# Shaping a minibinder for a glycolipid transfer protein-like target

The target, a glycolipid transfer protein-like sequence from Pectinidae: MANARTFFDREKFYDPVPEDGAIELDTFLGKTSQITVVFDHFGRVFSPVKSDMNSNIEKLRKVIAAKRESGGDYKTIQEIIEDEMARNTYQSKNSGTVAGIWLGRGLKFMYLFFEQLVSAHKGGDMTENNVAFVNEAYANSLKQHHNLISKGIFKVALHAAPNRSDLCRKLMKTPGDMEAKDINKEVLEEMEVYLVNLKNTVDTWNSQCMAITKDKYNSL

The starting 63-residue minibinder: MFEEILEKILDIFKQLREIQNPVLNPQFEPEFLDNPRYIKLIKEFKEVLKDFDKFIEEEKKKQ

Predicted structure:
């Protein structure tokens, strides 16, 4: 595939969600591990978010690997959750259920932030300060699930959120002498294309986790 | 001042990861309430947040 001029190479794109809603785990985790690199461009204040997302990916991979060593397989998150609920292990620290739910919450934060940036660009909003966008994304994804430690980290992170042009410049592979407006336009237009499958995938993933865990979802 | 606060937060997070990984999954917190190192780190974290609140308050006065 042709390399994009931005971070959003086509190989990073999530596949379209199939009609039956079955998100294939190996592909999902591979695409997710590629996108968590974006937090390197948000500044080191977001390294805890990247760290925790990567830990959840690793826990899911370990659960899948253990199943394969026993001669079985997990193809979807539903299969992991159903199996762990049947065994009453879904609340374990190392469960695929807990890891999958929190990975989905982190990905929702990320796509909501991207949506804020794209929406602002399309509306002609040239605001450089991303604090409001980060805060809105946080409030609609992670905040309701976070304790004092996590809320404290994000409170500090909001103060250090990268401005729009700095972020976009870091997401352009070879910005050279390009003007900020041209870099921002190209990055945010590619981000909009990337978002289509990301949003659909994350919303489907989170809906599936919620539907299976029901009233337990918020306690996990 | 802000950079010093950030360094302390990231260092505390790094140390919390040695006890609990991932750190940002809060359902695990009650299991560590008797852990002396965890208790110490939480106390330090609360102190750094107080320093941050003071820093933000001082920034508002400069307006």

The site is mostly helical. The binder's first helix runs past target R44, P48 and V156, and the following loop meets target D52. Its second helix lies against target K93, W102 and N147, while its third follows the target from L148 to H159. All structures and binding effects here are computed rather than measured, and may be mistaken.

## The helices and the loop

What comes of L16->W with F45->Y? The pair is expected to reduce affinity. Both larger side chains still touch target I149, but binder Y45 trades contact with target I153 for hydrogen bonds to the backbone of L148 and G152. The binder shifts, perhaps to accommodate the bulk, and its N21 loses its hydrogen bonds.

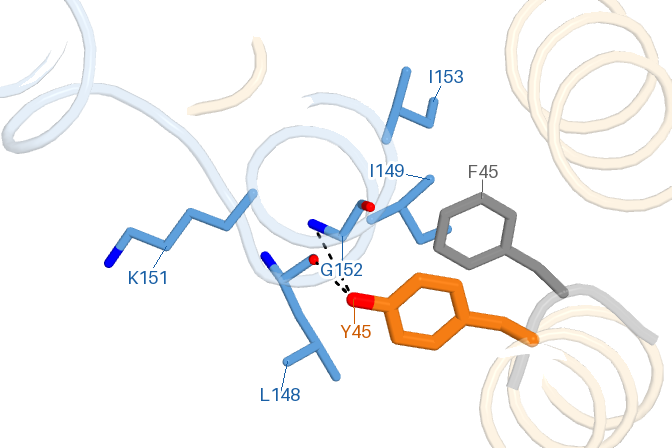
F45->Y, with the old side chain gray, the new one orange, and target residues including L148, G152 and I153 blue. Each close-up shows one of several predicted models, with close polar atoms joined by dashes; a bond that most other predictions lack is treated as absent in the text.

How do E7->P and F13->Y fare? Predicted affinity is about the same, so neither is kept. Binder Y13 adds hydrogen bonds to target D52 and the P48 backbone, while binder positions 3 and 7 lose their salt bridges to target R44. Gains and losses may cancel.

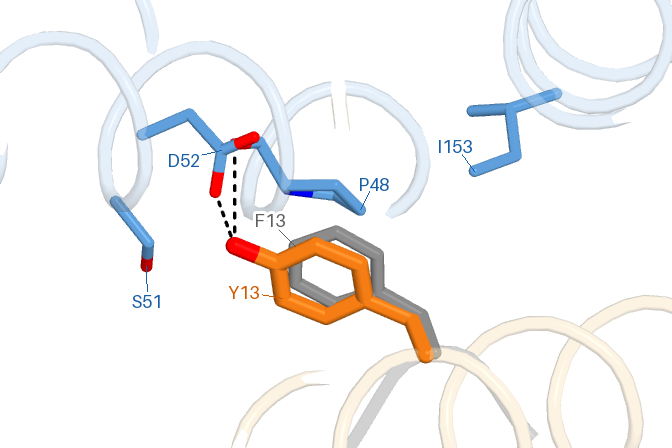
F13->Y beside target P48, S51, D52 and I153.

What about E7->I, L24->S and E29->K? They are expected to reduce affinity sharply, and no reliable pose emerges. Previously, binder E7 paired with target R44, binder L24 nestled against target P48 and V49, and binder E29 hydrogen-bonded to target N147. Losing any of these could be responsible.

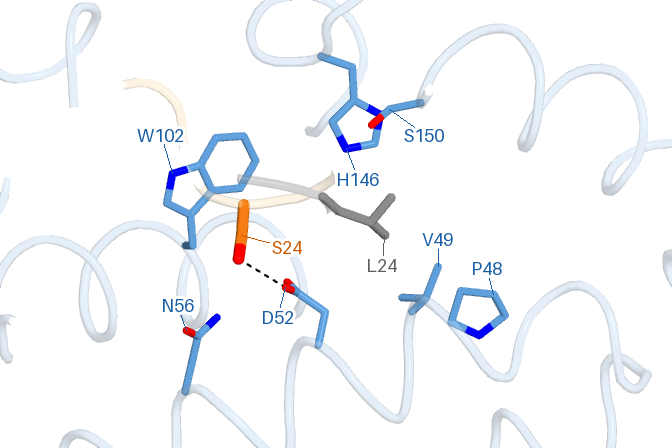
L24->S with target P48, V49, D52 and S150.

What follows from E3->F and E31->N? Affinity is expected to fall. The glutamates formed salt bridges with target R44 and K93 respectively, and neither replacement finds a lasting partner, suggesting that these basic residues favor acidic neighbors.

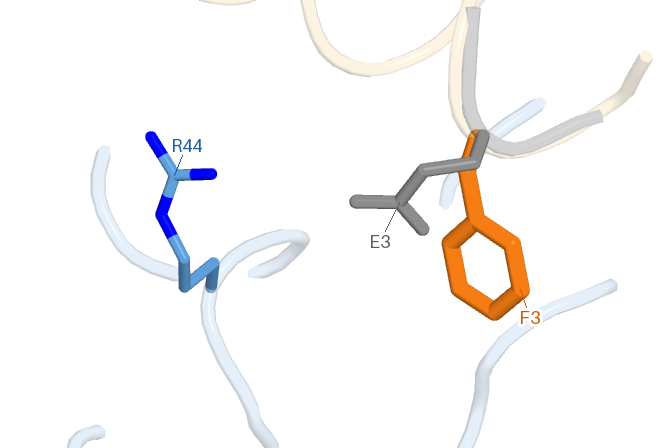
E3->F near target R44.

And if F13->Y comes with N25->Q? This pair is expected to enhance affinity, and the variant becomes the running best. The tyrosine again bonds to target P48 and D52, while the longer glutamine reaches target N56 without leaving W102. Either edit, or both, may supply the gain.

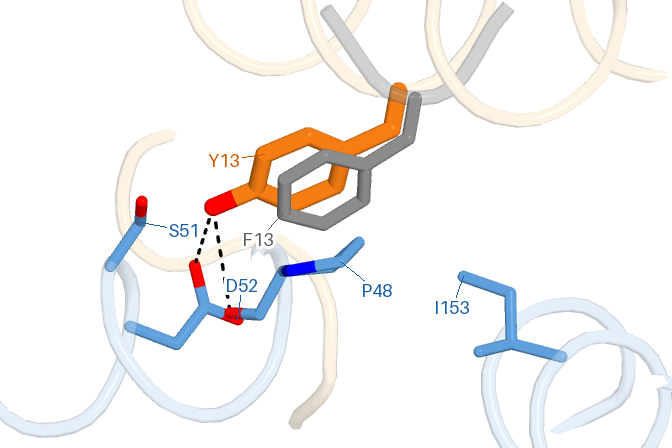
F13->Y among target P48, S51, D52 and I153.

## Around target R44 and P48

How does the running best respond to L10->W and Y13->H? Its predicted affinity drops. Tryptophan touches the same target residues as leucine did, R44 and P48. The shorter histidine loses the tyrosine's hydrogen bonds, and binder E3 loses its salt bridge.

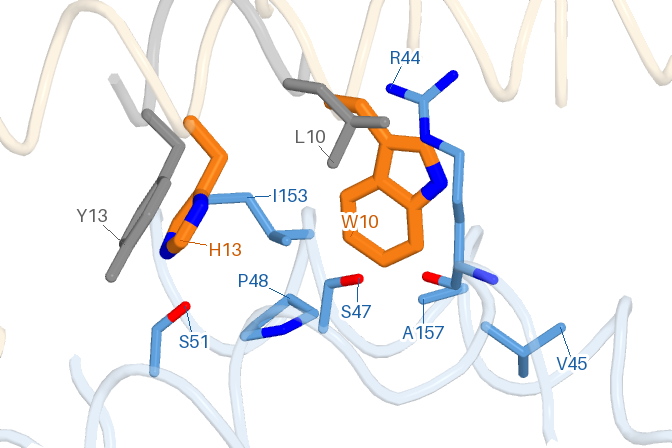
Y13->H and L10->W near target R44, P48, S51 and I153.

What do E7->D, I9->V and I42->K do? Together they are expected to enhance affinity, and all are carried forward. Each keeps its target partner: R44, V156 and I149 respectively. Binder Y13 gains contact with target I153, and binder P26 with target H146 and N147, so the benefit may lie in a closer overall fit.

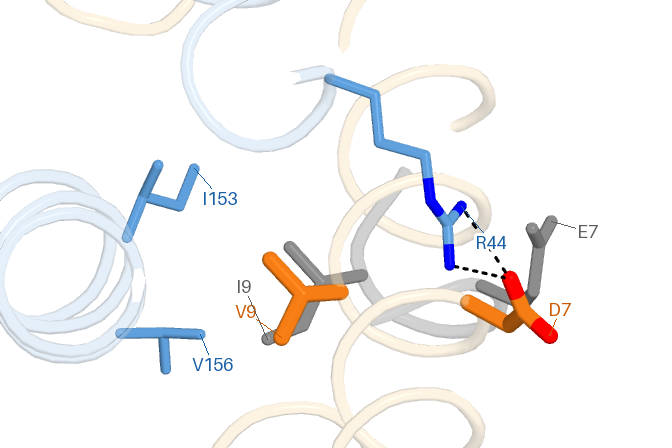
I9->V and E7->D with target R44, I153 and V156.

## The loop and second helix

What happens with L24->D, Q25->I and Q27->F? A large loss of affinity is expected. Aspartate gives up the leucine's largely nonpolar niche, plausibly because burying a charge near target D52 is costly. The other edits remove hydrogen bonds to target N56 and W102, and the binder moves.

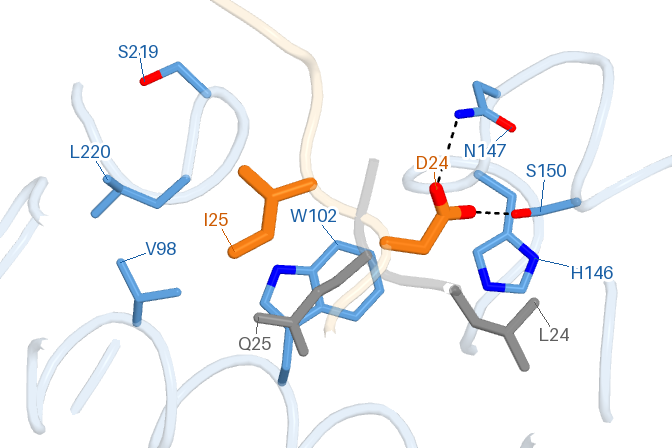
L24->D and Q25->I with target W102, H146, S150 and L220.

How about F2->Y with L24->F? Affinity is expected to hold roughly steady, and the running best stands. Tyrosine adds a hydrogen bond to the backbone of target V156, and phenylalanine reaches target F154 but loses a backbone bond to H146. The contacts do not clearly explain the tie.

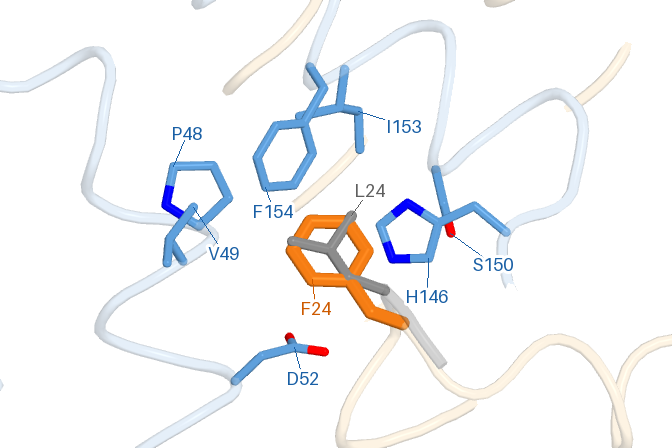
L24->F among target P48, V49, I153 and F154.

Where do Q25->N and F28->D lead? They are expected to reduce affinity. The shorter amide bonds to target H145 instead of N56, while aspartate abandons the ring's contacts with target S92, K93 and V98. The binder settles differently, possibly for want of those anchors.

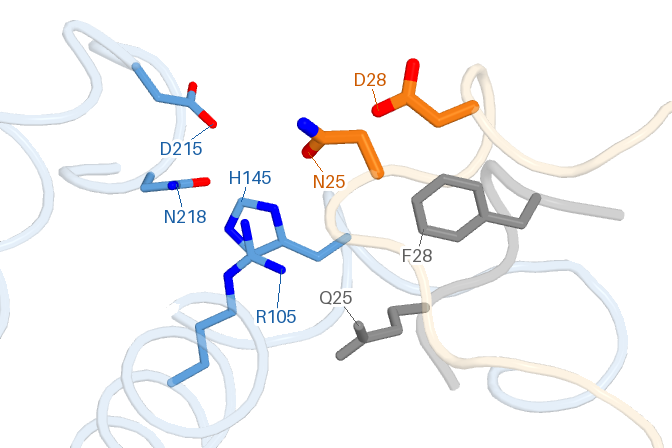
Q25->N and F28->D, with the old binder laid onto the new pose, near target R105, H145, D215 and N218.

What if N21->Y accompanies L24->F? Predicted affinity rises, making this variant the running best. Binder position 21 switches its hydrogen bonding from target S55 and K59 to N147, and the phenylalanine again reaches target F154, although binder Y13 loses its hydrogen bonds. Since L24->F brought no gain alongside F2->Y, N21->Y or the combination may be what matters.

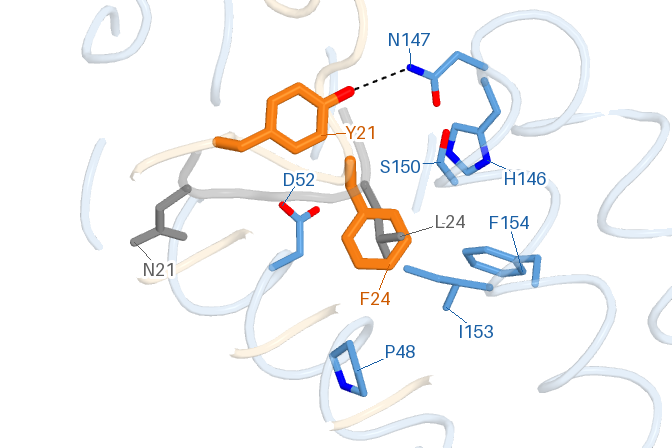
L24->F and N21->Y beside target P48, N147, I153 and F154.

## The first and third helices

What is the effect of L10->W with Y13->F? The pair is expected to reduce affinity. Phenylalanine keeps the tyrosine's contact with target P48, while position 10 exchanges target R44 for S47. Both variants carrying L10->W fall behind, hinting that it is too bulky, though both also alter binder Y13.

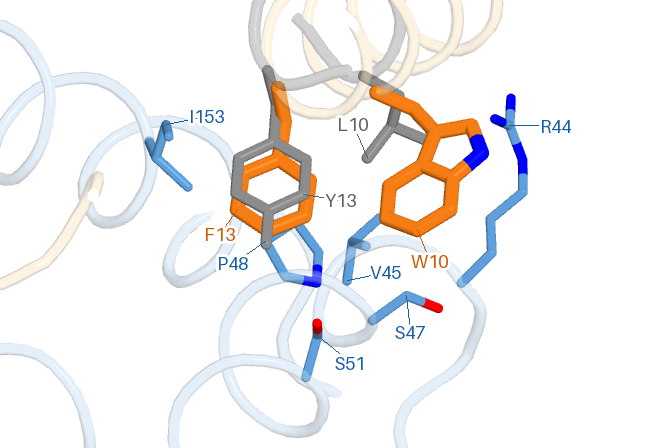
L10->W and Y13->F near target R44, S47 and P48.

How do Y38->N, D53->W and I56->D turn out? Modelled affinity falls steeply. Binder position 38 lets go of target I149, and position 56 leaves target H159 to take over the K155 salt bridge from binder position 53. Relocating the charge pair apparently cannot make up for the lost packing.

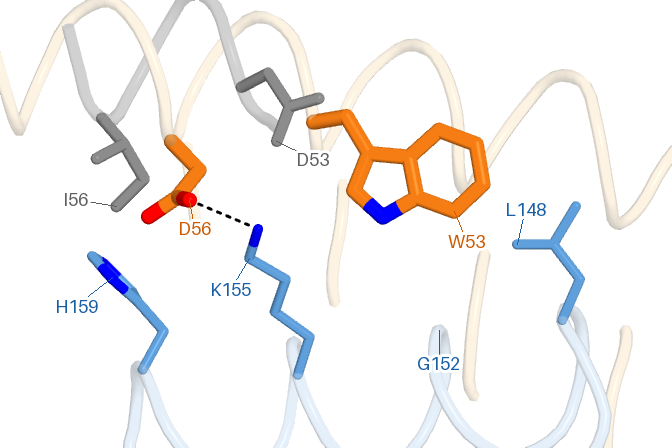
I56->D and D53->W with target L148, G152, K155 and H159.

## The patches around target V156 and W102

What do F2->W and E29->K bring? Weaker binding is predicted. Tryptophan covers the same target residues as phenylalanine, V156, H159 and A160, whereas lysine loses the glutamate's hydrogen bond to target N147. That loss is a plausible cause, since a lysine side chain cannot stand in as an acceptor.

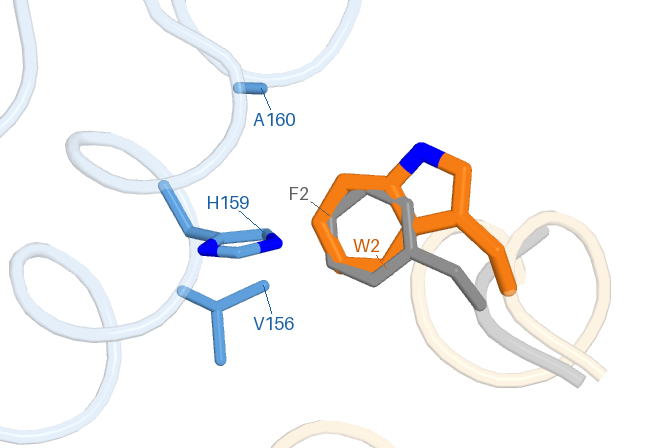
F2->W against target V156, H159 and A160.

And L6->F, Q25->H and F55->A? Expected affinity hardly moves, so they are left behind. Binder F6 picks up target V156 and A160 as binder F2 loses them, perhaps an even trade. Histidine preserves the bond to target N56, and binder F55 had only grazed target H159.

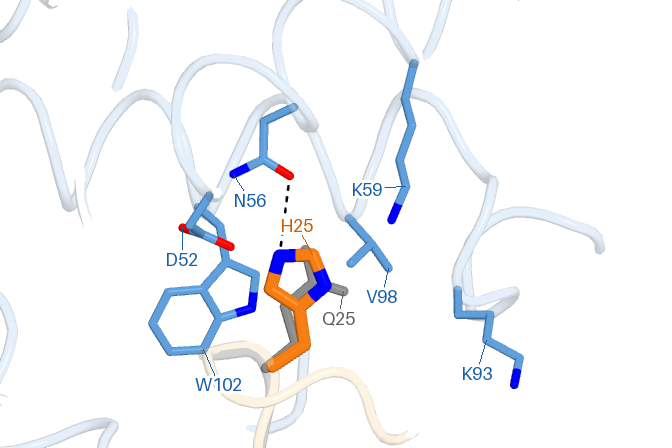
Q25->H near target N56, V98 and W102.

What results from Q27->M and E29->R? They are expected to reduce affinity greatly. Hydrogen bonds to target W102 and N147 give way to packing against Q91 and K93, and binder F28 slips off target S92 and K93. The new contacts seem poor substitutes for the polar ones.

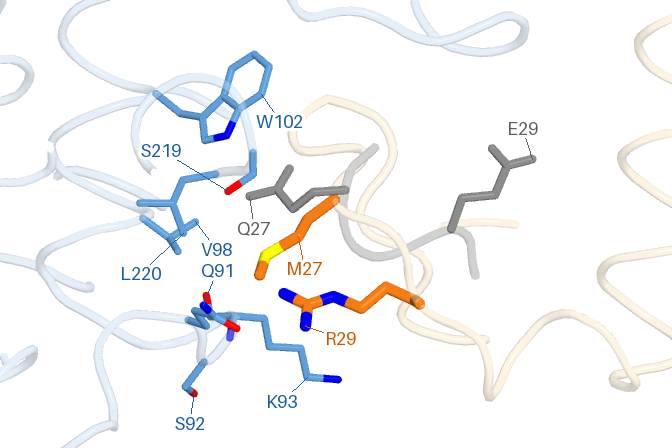
Q27->M and E29->R with target Q91, K93, W102 and L220.

## The whole interface

The overall best carries E7->D, I9->V, F13->Y, N21->Y, L24->F, N25->Q and I42->K. It is predicted to bind far better than the start, with a confidently modelled interface.

Its sequence: MFEEILDKVLDIYKQLREIQYPVFQPQFEPEFLDNPRYIKLKKEFKEVLKDFDKFIEEEKKKQ

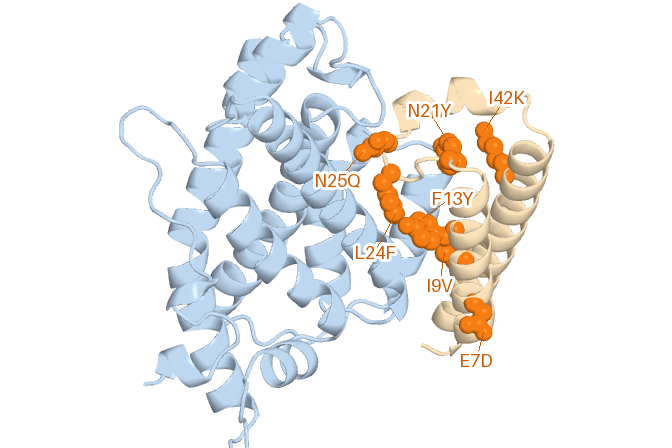
The final complex, with the target pale blue, the binder pale orange and side chains that differ from the start as orange spheres.

Because edits always come in groups, preferences at single positions are inferences. In the binder's loop, the predictions favor a large nonpolar residue at 24 for the niche between target P48 and I153, best as phenylalanine paired with tyrosine at 21. Position 25 suits a side chain that can hydrogen-bond to target N56, such as glutamine or histidine.

Along the binder's helices, they favor acids at 3 and 7 facing target R44, at 31 facing target K93, and at 53 facing target K155. They also favor keeping binder Q27 and E29 for hydrogen bonds, and Y13, F28, Y38, F45 and I56 for packing. They lean against serine or aspartate at 24, positive charge at 29, aspartate at 28 or 56, and tryptophan at 10 or 16.